# Exploring a minibinder against a Haloferax MarR family regulator

The target is a MarR family transcriptional regulator from Haloferax, or possibly one domain of it.

Target sequence: MTPEQGGHTPLSPRAKQAFEHLQPIIDEYESGMPVTDARQQLQSADQDPDAVDELLNKGYLYEVEGRVYVT

The starting design is a 91-residue minibinder: SPLTRFLISIIEGMLSALDSALEMLRRELKTSSNPALVRSKILRVEAFKKALVNLYNDAVNGDIEEDELEIRVKSFQREFRKVMRFVASDN

Here is the predicted structure of the unmutated complex.
């Protein structure tokens, strides 16, 4: 079993914080948010930009062509 | 639970629509004057479907609480509408 499965897998505190911050921002995009901008948003909010990786691995976000979308 | 079965049926409906969209897009790819856009649509549908299959499996296996499942299904429905709107956009 992959330990970082889909949207049912609990988020770490840092990833939960990151998702709560990013979700409304990404939802405003028609074509997704560039992944680099998502990392920068977290860094600007004094959060861990690597939390994006956990969100992708656990299926709270998905990535296509360098852009992230909320599932 | 009746609510859980209803939520699973919503997921199944979205999966069916995504499969139909992929079938159509793969045919369009063969004759499209803008194959890059058709490929981008396919990639987005495939990536979204992968996430939705994971939610489906969690739901049928009882690996997600019913109130969390309801929240997640509503979130997927919002994204589904965006994905299908993108699929329907002109090439």
């Amino acid at each position: 079993m992959t330990p970082e499965q889909g949207g049912h897998t609990p988020l770490s505190p840092r990833a939960k914080q990151a998702f709560e911050h990013l979700q409304p921002i990404i939802d405003e995009y028609e074509s997704g948010m560039p992944v680099t901008d998502a990392r920068q948003q977290l860094q600007s909010a004094d959060q861990d930009p690597d939390a994006v990786d956990e969100l992708l691995n656990k299926g709270y976000l998905y990535e296509v062509e360098g852009r992230v979308y909320v599932t | 639970s009746p609510l859980t079965r209803f939520l699973i049926s919503i997921i199944e409906g979205m999966l069916s629509a995504l499969d139909s969209a992929l079938e159509m897009l793969r045919r369009e790819l063969k004759t499209s004057s803008n194959p890059a856009l058709v490929r981008s649509k396919i990639l987005r549908v495939e990536a979204f479907k992968k996430a939705l299959v994971n939610l489906y499996n969690d739901a049928v296996n009882g690996d997600i609480e019913e109130d969390e499942l309801e929240i997640r299904v509503k979130s997927f429905q919002r994204e589904f509408r965006k994905v299908m709107r993108f699929v329907a956009s002109d090439n």

The site on the target includes strand residues Tyr62, Glu63, Val64, Tyr69 and Val70, and helical residues Gln23, Asp27, Asn57 and Lys58. Loops contribute Gly6, Gly7, His8, Gly59, Tyr60, Glu65 and Thr71. All structures and outcomes here are a model's predictions, plausible but unverified by experiment.

Each mutant is made from the best design so far, called the incumbent, and is compared with it. Changes are always in the binder.

## 1. Ala47→Val

Q: What does Ala47→Val do in helix 2?

A: It is predicted to be strongly deleterious. Ala47 rests against the target's Tyr62, whereas the valine mutant cannot be placed reliably on the target. Valine branches close to the backbone and may be too wide for this spot.

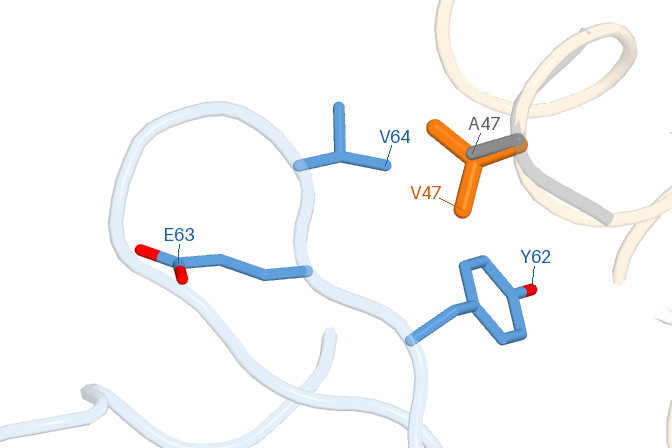
Ala47→Val overlaid on the incumbent's pose, with the old side chain gray, the new one orange, and target Tyr62, Glu63 and Val64 blue. The close-ups each come from a single predicted structure, whose polar contacts are dashed; a bond that most other predictions lack is treated as absent in the text.

## 2. Ala47→Thr

Q: How does the polar change Ala47→Thr fare?

A: The predicted loss is large. Alanine's fit against the target's Tyr62 gives way to an uncertain binding arrangement. Threonine has roughly valine's shape, which suggests that bulk or branching matters more here than polarity.

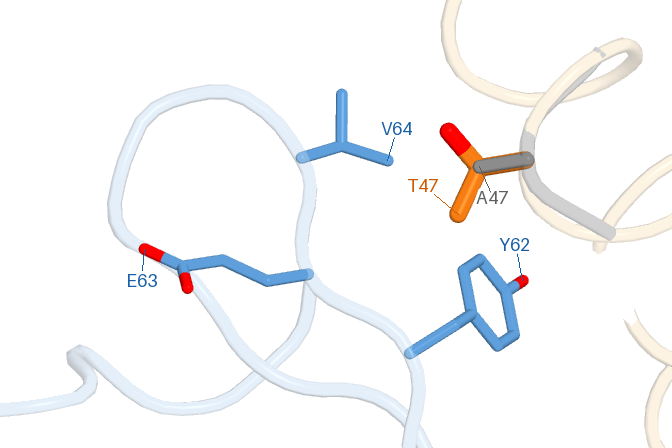
Ala47→Thr overlaid on the incumbent's pose, beside target Tyr62, Glu63 and Val64.

## 3. Ala47→Pro

Q: What follows from Ala47→Pro?

A: The predicted effect is negative. Proline keeps alanine's contact with the target's Tyr62, but the binder's Ser40 loses its hydrogen bond to the target's Glu65. Lacking a backbone amide hydrogen, proline may distort helix 2 enough to shift a residue two turns away.

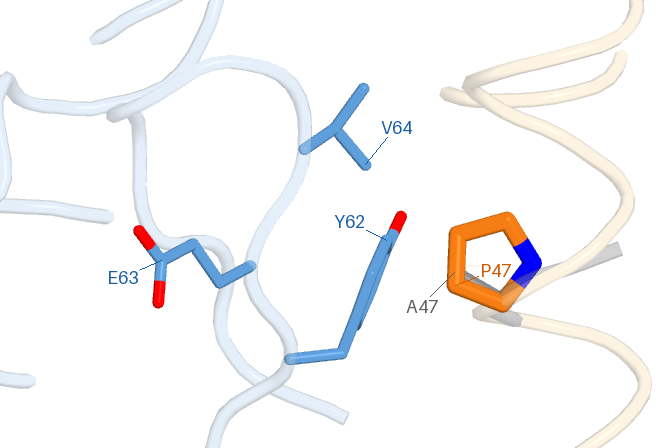
Ala47→Pro with target Tyr62, Glu63 and Val64.

## 4. Ser40→Thr

Q: Earlier in helix 2, what is the effect of Ser40→Thr?

A: This mutant is far inferior by the score. Ser40 hydrogen-bonds to the target's Glu65, and although threonine retains a hydroxyl, no dependable complex emerges. The added methyl might hinder that hydroxyl's orientation or suit the helix poorly.

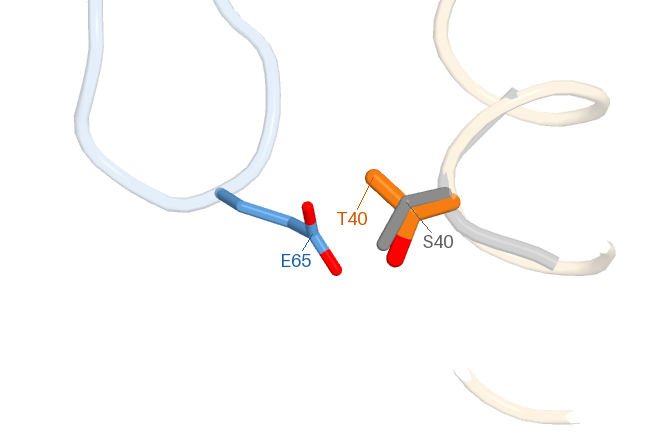
Ser40→Thr superimposed on the incumbent's pose, near target Glu65.

## 5. Glu79→Asp

Q: What happens when Glu79→Asp shortens a side chain in helix 3?

A: A large loss is predicted. Glu79 lies against the target's Tyr62 and hydrogen-bonds to it, but with aspartate the binder's position is unresolved. The charge is unchanged, so shorter reach or aspartate's weaker preference for helices may be responsible.

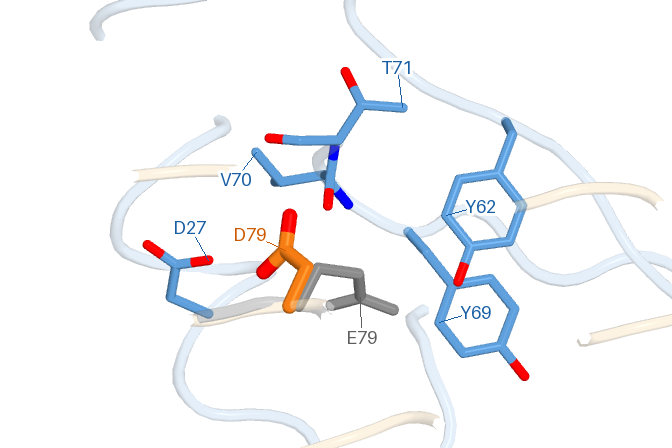
Glu79→Asp overlaid on the incumbent's pose, with target Asp27, Tyr62, Tyr69, Val70 and Thr71.

## 6. Ser40→Tyr

Q: How does helix 2 respond to Ser40→Tyr?

A: The predicted effect is strongly negative. The model no longer settles on a placement for the binder. Tyrosine carries its hydroxyl at the end of a large ring, probably too far out to reproduce serine's bond to the target's Glu65.

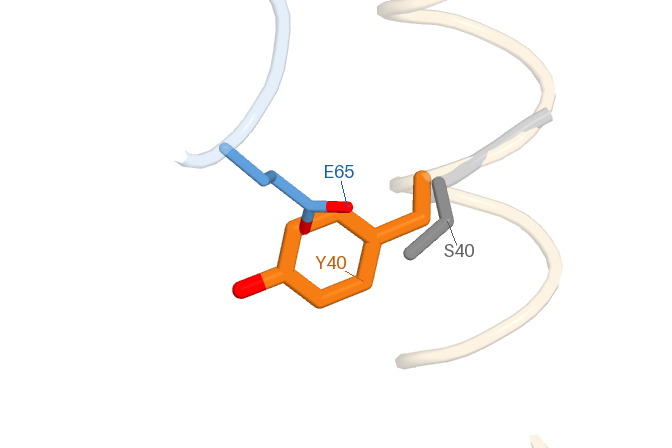
Ser40→Tyr superimposed on the incumbent's pose, near target Glu65.

## 7. Arg78→Thr

Q: What comes of Arg78→Thr in helix 3?

A: It is predicted to be neutral, and the incumbent stays. Arg78 only grazes the target's Gln23, and threonine makes no persistent contact. The binder's Lys82 also loses its hydrogen bond to the backbone of the target's Asp27, suggesting that neither interaction contributes much.

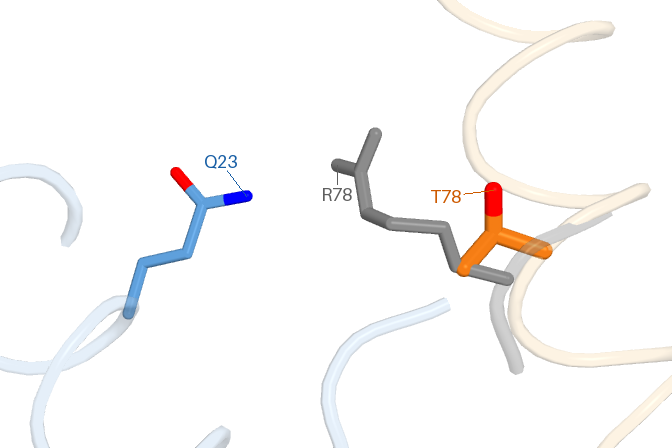
Arg78→Thr with target Gln23.

## 8. Glu79→Leu

Q: How does the nonpolar change Glu79→Leu play out in helix 3?

A: It brings a large predicted loss. Leucine's side chain cannot make glutamate's hydrogen bond to the target's Tyr62, and the mutant has no trustworthy docked position. Taken with aspartate, this suggests a need for both length and polarity.

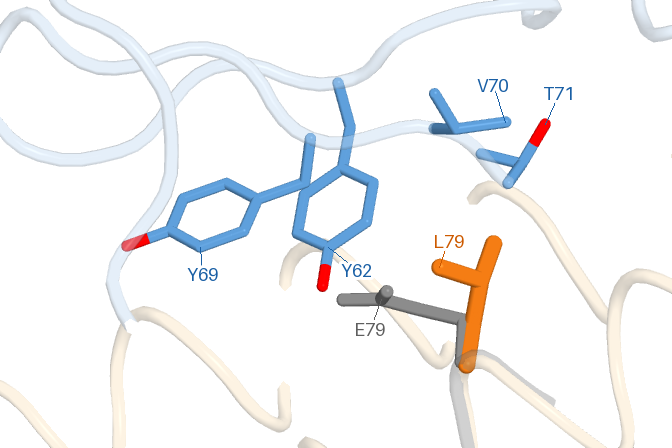
Glu79→Leu overlaid on the incumbent's pose, with target Tyr62, Tyr69, Val70 and Thr71.

## 9. Ser75→Tyr

Q: What does Ser75→Tyr do in helix 3?

A: The change is predicted to be highly deleterious. Ser75 hydrogen-bonds to the backbone of the target's Thr71, while tyrosine leaves the binding geometry in doubt. A serine reaching the target's main chain implies a close approach, with probably little room for a ring.

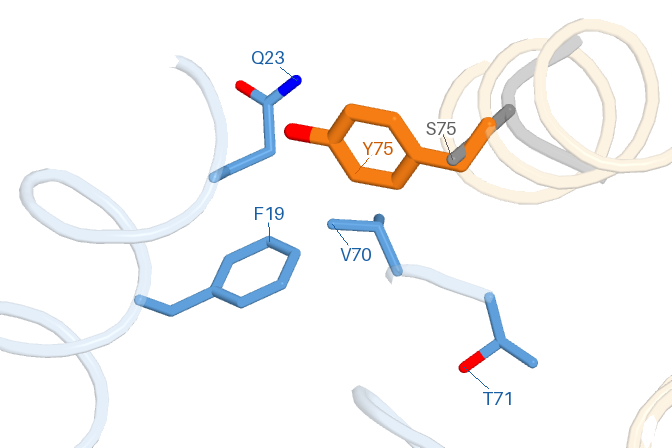
Ser75→Tyr with target Phe19, Gln23, Val70 and Thr71.

## 10. Leu43→Phe

Q: What is the result of Leu43→Phe in helix 2?

A: By the score, the mutant is far inferior. Leu43 leans on the target's Glu65, but the phenylalanine mutant finds no convincing placement. Both side chains are hydrophobic, so the larger, flatter shape is the likelier difficulty.

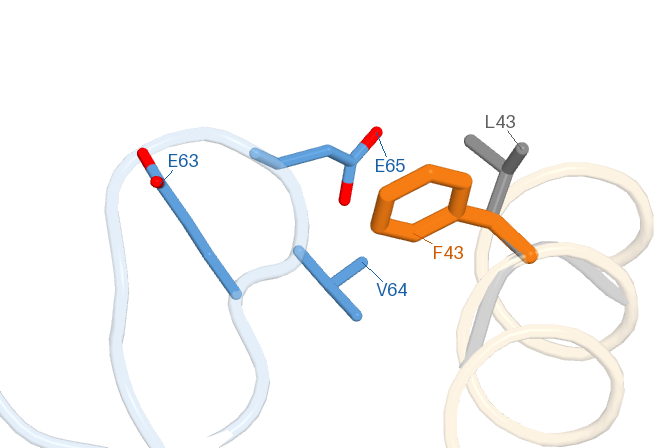
Leu43→Phe superimposed on the incumbent's pose, beside target Glu63, Val64 and Glu65.

## 11. Asp58→Leu

Q: Further along helix 2, how does Asp58→Leu fare?

A: It is predicted to be beneficial, and this mutant becomes the incumbent. Asp58 sits against the target's His8 and hydrogen-bonds to it, whereas leucine only brushes it. Elsewhere, the binder's Lys82 gains a salt bridge with the target's Asp27.

The reduced local contact does not explain the gain. Leucine may stabilize the helix, or spare the cost of stripping water from a charged group, which a hydrogen bond does not always repay.

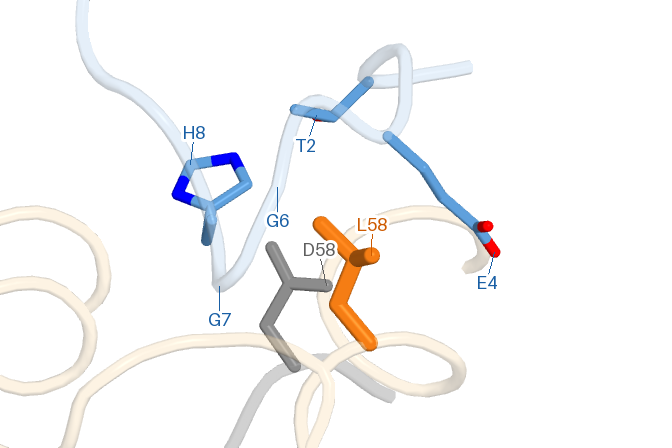
Asp58→Leu with target Thr2, Glu4, Gly6, Gly7 and His8.

## 12. Leu43→Thr

Q: With Leu58 carried forward, what does Leu43→Thr do in helix 2?

A: The result is a predicted loss. Leucine contacts the target's Glu65, while threonine lies against the target's Val64 instead. Since both a larger and a smaller replacement fare poorly, leucine's size and shape seem well matched to this spot.

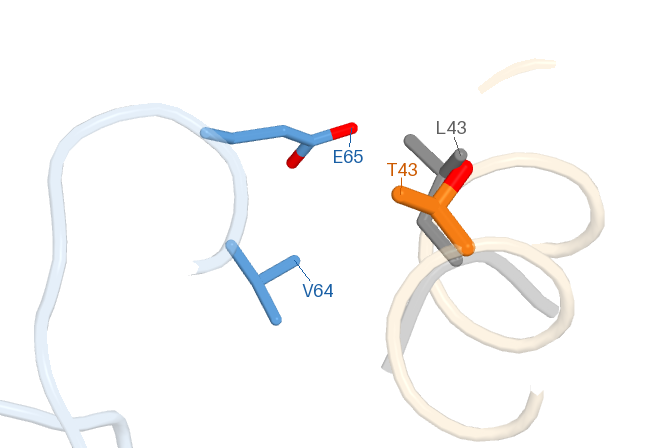
Leu43→Thr with target Val64 and Glu65.

## 13. Arg78→Lys

Q: What happens with Arg78→Lys in helix 3?

A: The predicted effect is neutral, and the change is not kept. In the current incumbent, Arg78 forms a salt bridge with the target's Asp27. Lysine preserves both the positive charge and the bridge, consistent with the similar outcome.

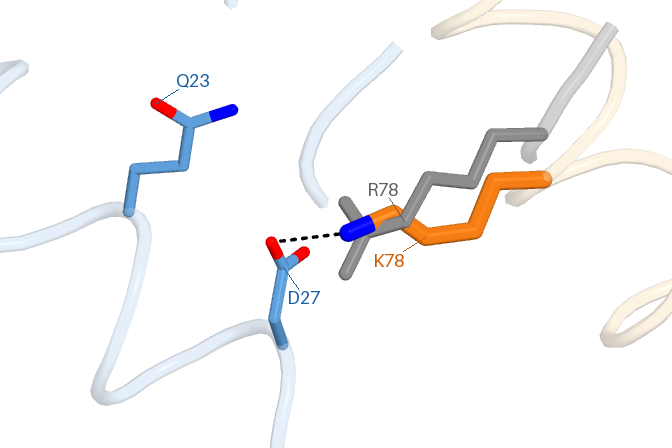
Arg78→Lys with target Gln23 and Asp27.

## 14. Ser75→Pro

Q: How does helix 3 respond to Ser75→Pro?

A: The predicted effect is strongly negative. Serine's hydrogen bond to the backbone of the target's Thr71 is replaced by a glancing contact. Proline has no hydroxyl and may also bend the helix, so either could account for the loss.

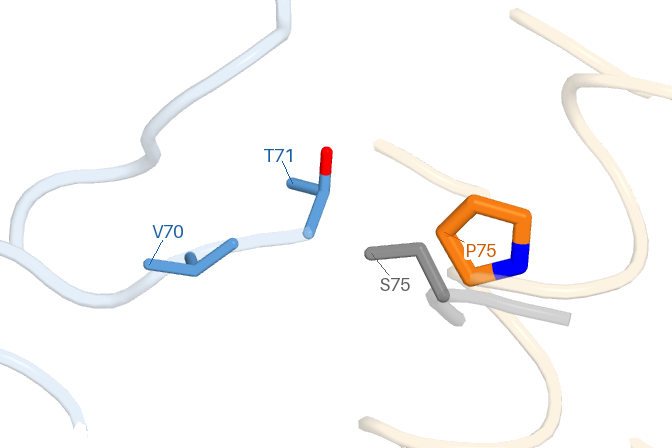
Ser75→Pro with target Val70 and Thr71.

## 15. Ser40→Asn

Q: What follows from Ser40→Asn in helix 2?

A: The mutant is about level by the score, so serine stays. Asparagine only skims the target's Glu65, to which serine hydrogen-bonds. That bond therefore seems dispensable in this incumbent. Threonine and tyrosine may have suffered mainly from their shapes, although they were tried before Leu58 was present.

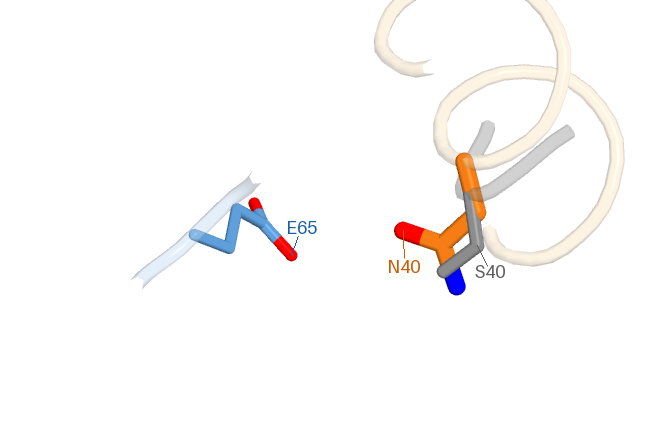
Ser40→Asn with target Glu65.

## 16. Arg78→His

Q: What is the effect of Arg78→His in helix 3?

A: Neither gain nor loss is predicted, and arginine remains. Its salt bridge with the target's Asp27 dwindles to a faint contact with histidine. The binder's Glu79 comes near the like-charged Asp27, and the binder's Ile64 loses contact with the target's His8. As with threonine, the outcome suggests that position 78 carries little of the interface.

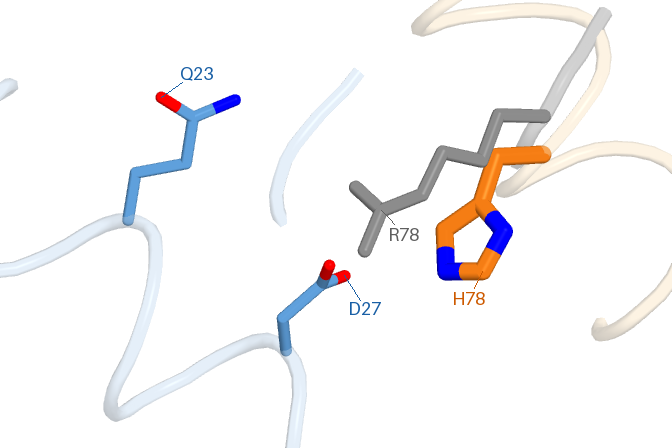
Arg78→His with target Gln23 and Asp27.

## 17. Glu79→Gln

Q: What happens when Glu79→Gln removes a charge from helix 3?

A: It is predicted to be neutral and is not adopted. Here Glu79 hydrogen-bonds to the target's Tyr62 and nestles against Tyr62, Val70 and Thr71. Glutamine keeps the Val70 and Thr71 contacts and hydrogen-bonds to the target's Asp27 instead. Length and polarity thus appear more important than charge, though aspartate and leucine were tried in the starting design.

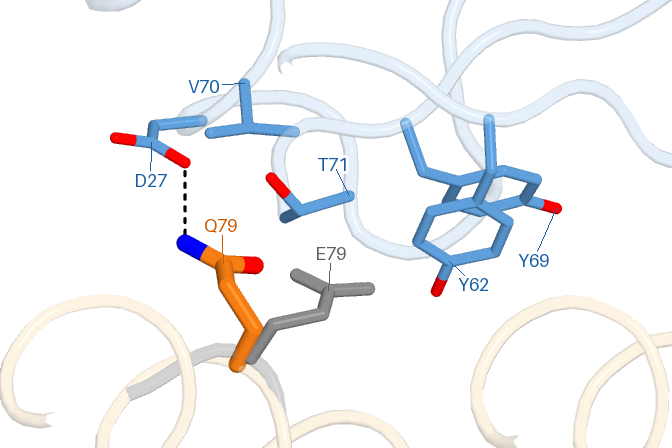
Glu79→Gln with target Asp27, Tyr62, Tyr69, Val70 and Thr71.

## 18. Asn54→Gln

Q: What does Asn54→Gln do in helix 2?

A: It gives a predicted gain, making this mutant the incumbent. Asn54 has no lasting contact with the target, whereas glutamine hydrogen-bonds to the backbone of the target's Asn57. Its extra methylene probably supplies the necessary reach. The binder's Arg44 also gains packing against the target's Val64, while the binder's Lys82 loses its salt bridge with the target's Asp27.

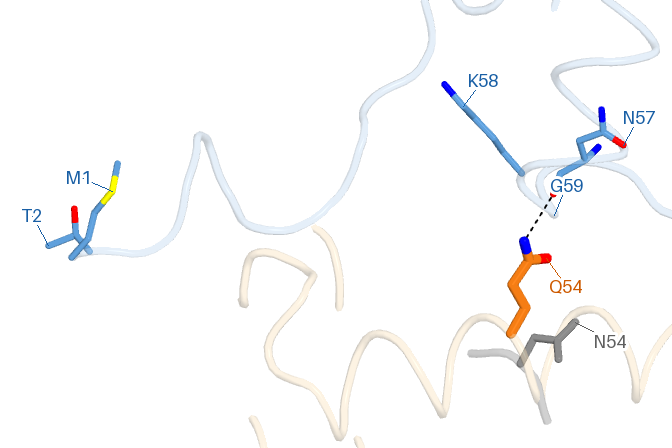
Asn54→Gln with target Met1, Thr2, Asn57, Lys58 and Gly59.

## The resulting design

The best design overall carries Asp58→Leu and Asn54→Gln. It is far superior to the start by the score, and its interface is predicted with confidence.

Final sequence: SPLTRFLISIIEGMLSALDSALEMLRRELKTSSNPALVRSKILRVEAFKKALVQLYNLAVNGDIEEDELEIRVKSFQREFRKVMRFVASDN

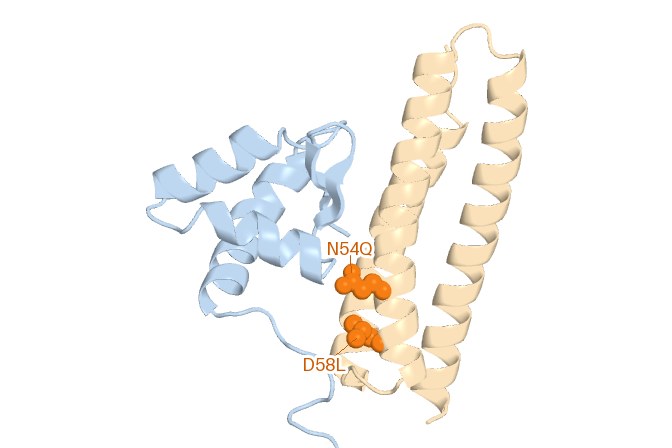
The final complex, with the target pale blue, the binder pale orange, and the binder's changed side chains, Gln54 and Leu58, as orange spheres.

## What this target wants from a binder

The predictions favor a binder whose helices 2 and 3 gather around the target's Tyr62. The binder's Ala47 and Phe48 pack against it, while Arg44 and Glu79 hydrogen-bond to it. The binder's Arg72, Ser75 and Phe76 hold the target's Thr71, with Arg72 also engaging the target's Gly59 and Tyr60. Arg44, Phe48, Arg72 and Phe76 are never varied, so their importance is inferred from contacts alone.

Along helix 2, the favored side chains are serine or asparagine at 40, leucine at 43 and a small alanine at 47. Glutamine at 54 reaches the target's backbone, and leucine at 58 rests against the target's His8 in the final complex. Along helix 3, the predictions favor a small hydrogen-bonding serine at 75 and a long polar glutamate or glutamine at 79, while 78 accepts every replacement tried.

They disfavor threonine or valine at 47, threonine at 40, aromatic rings at 40, 43 and 75, proline at 47 or 75, threonine at 43, and a shortened or nonpolar side chain at 79. Close fit and suitable reach appear to matter more than salt bridges to the target's Asp27.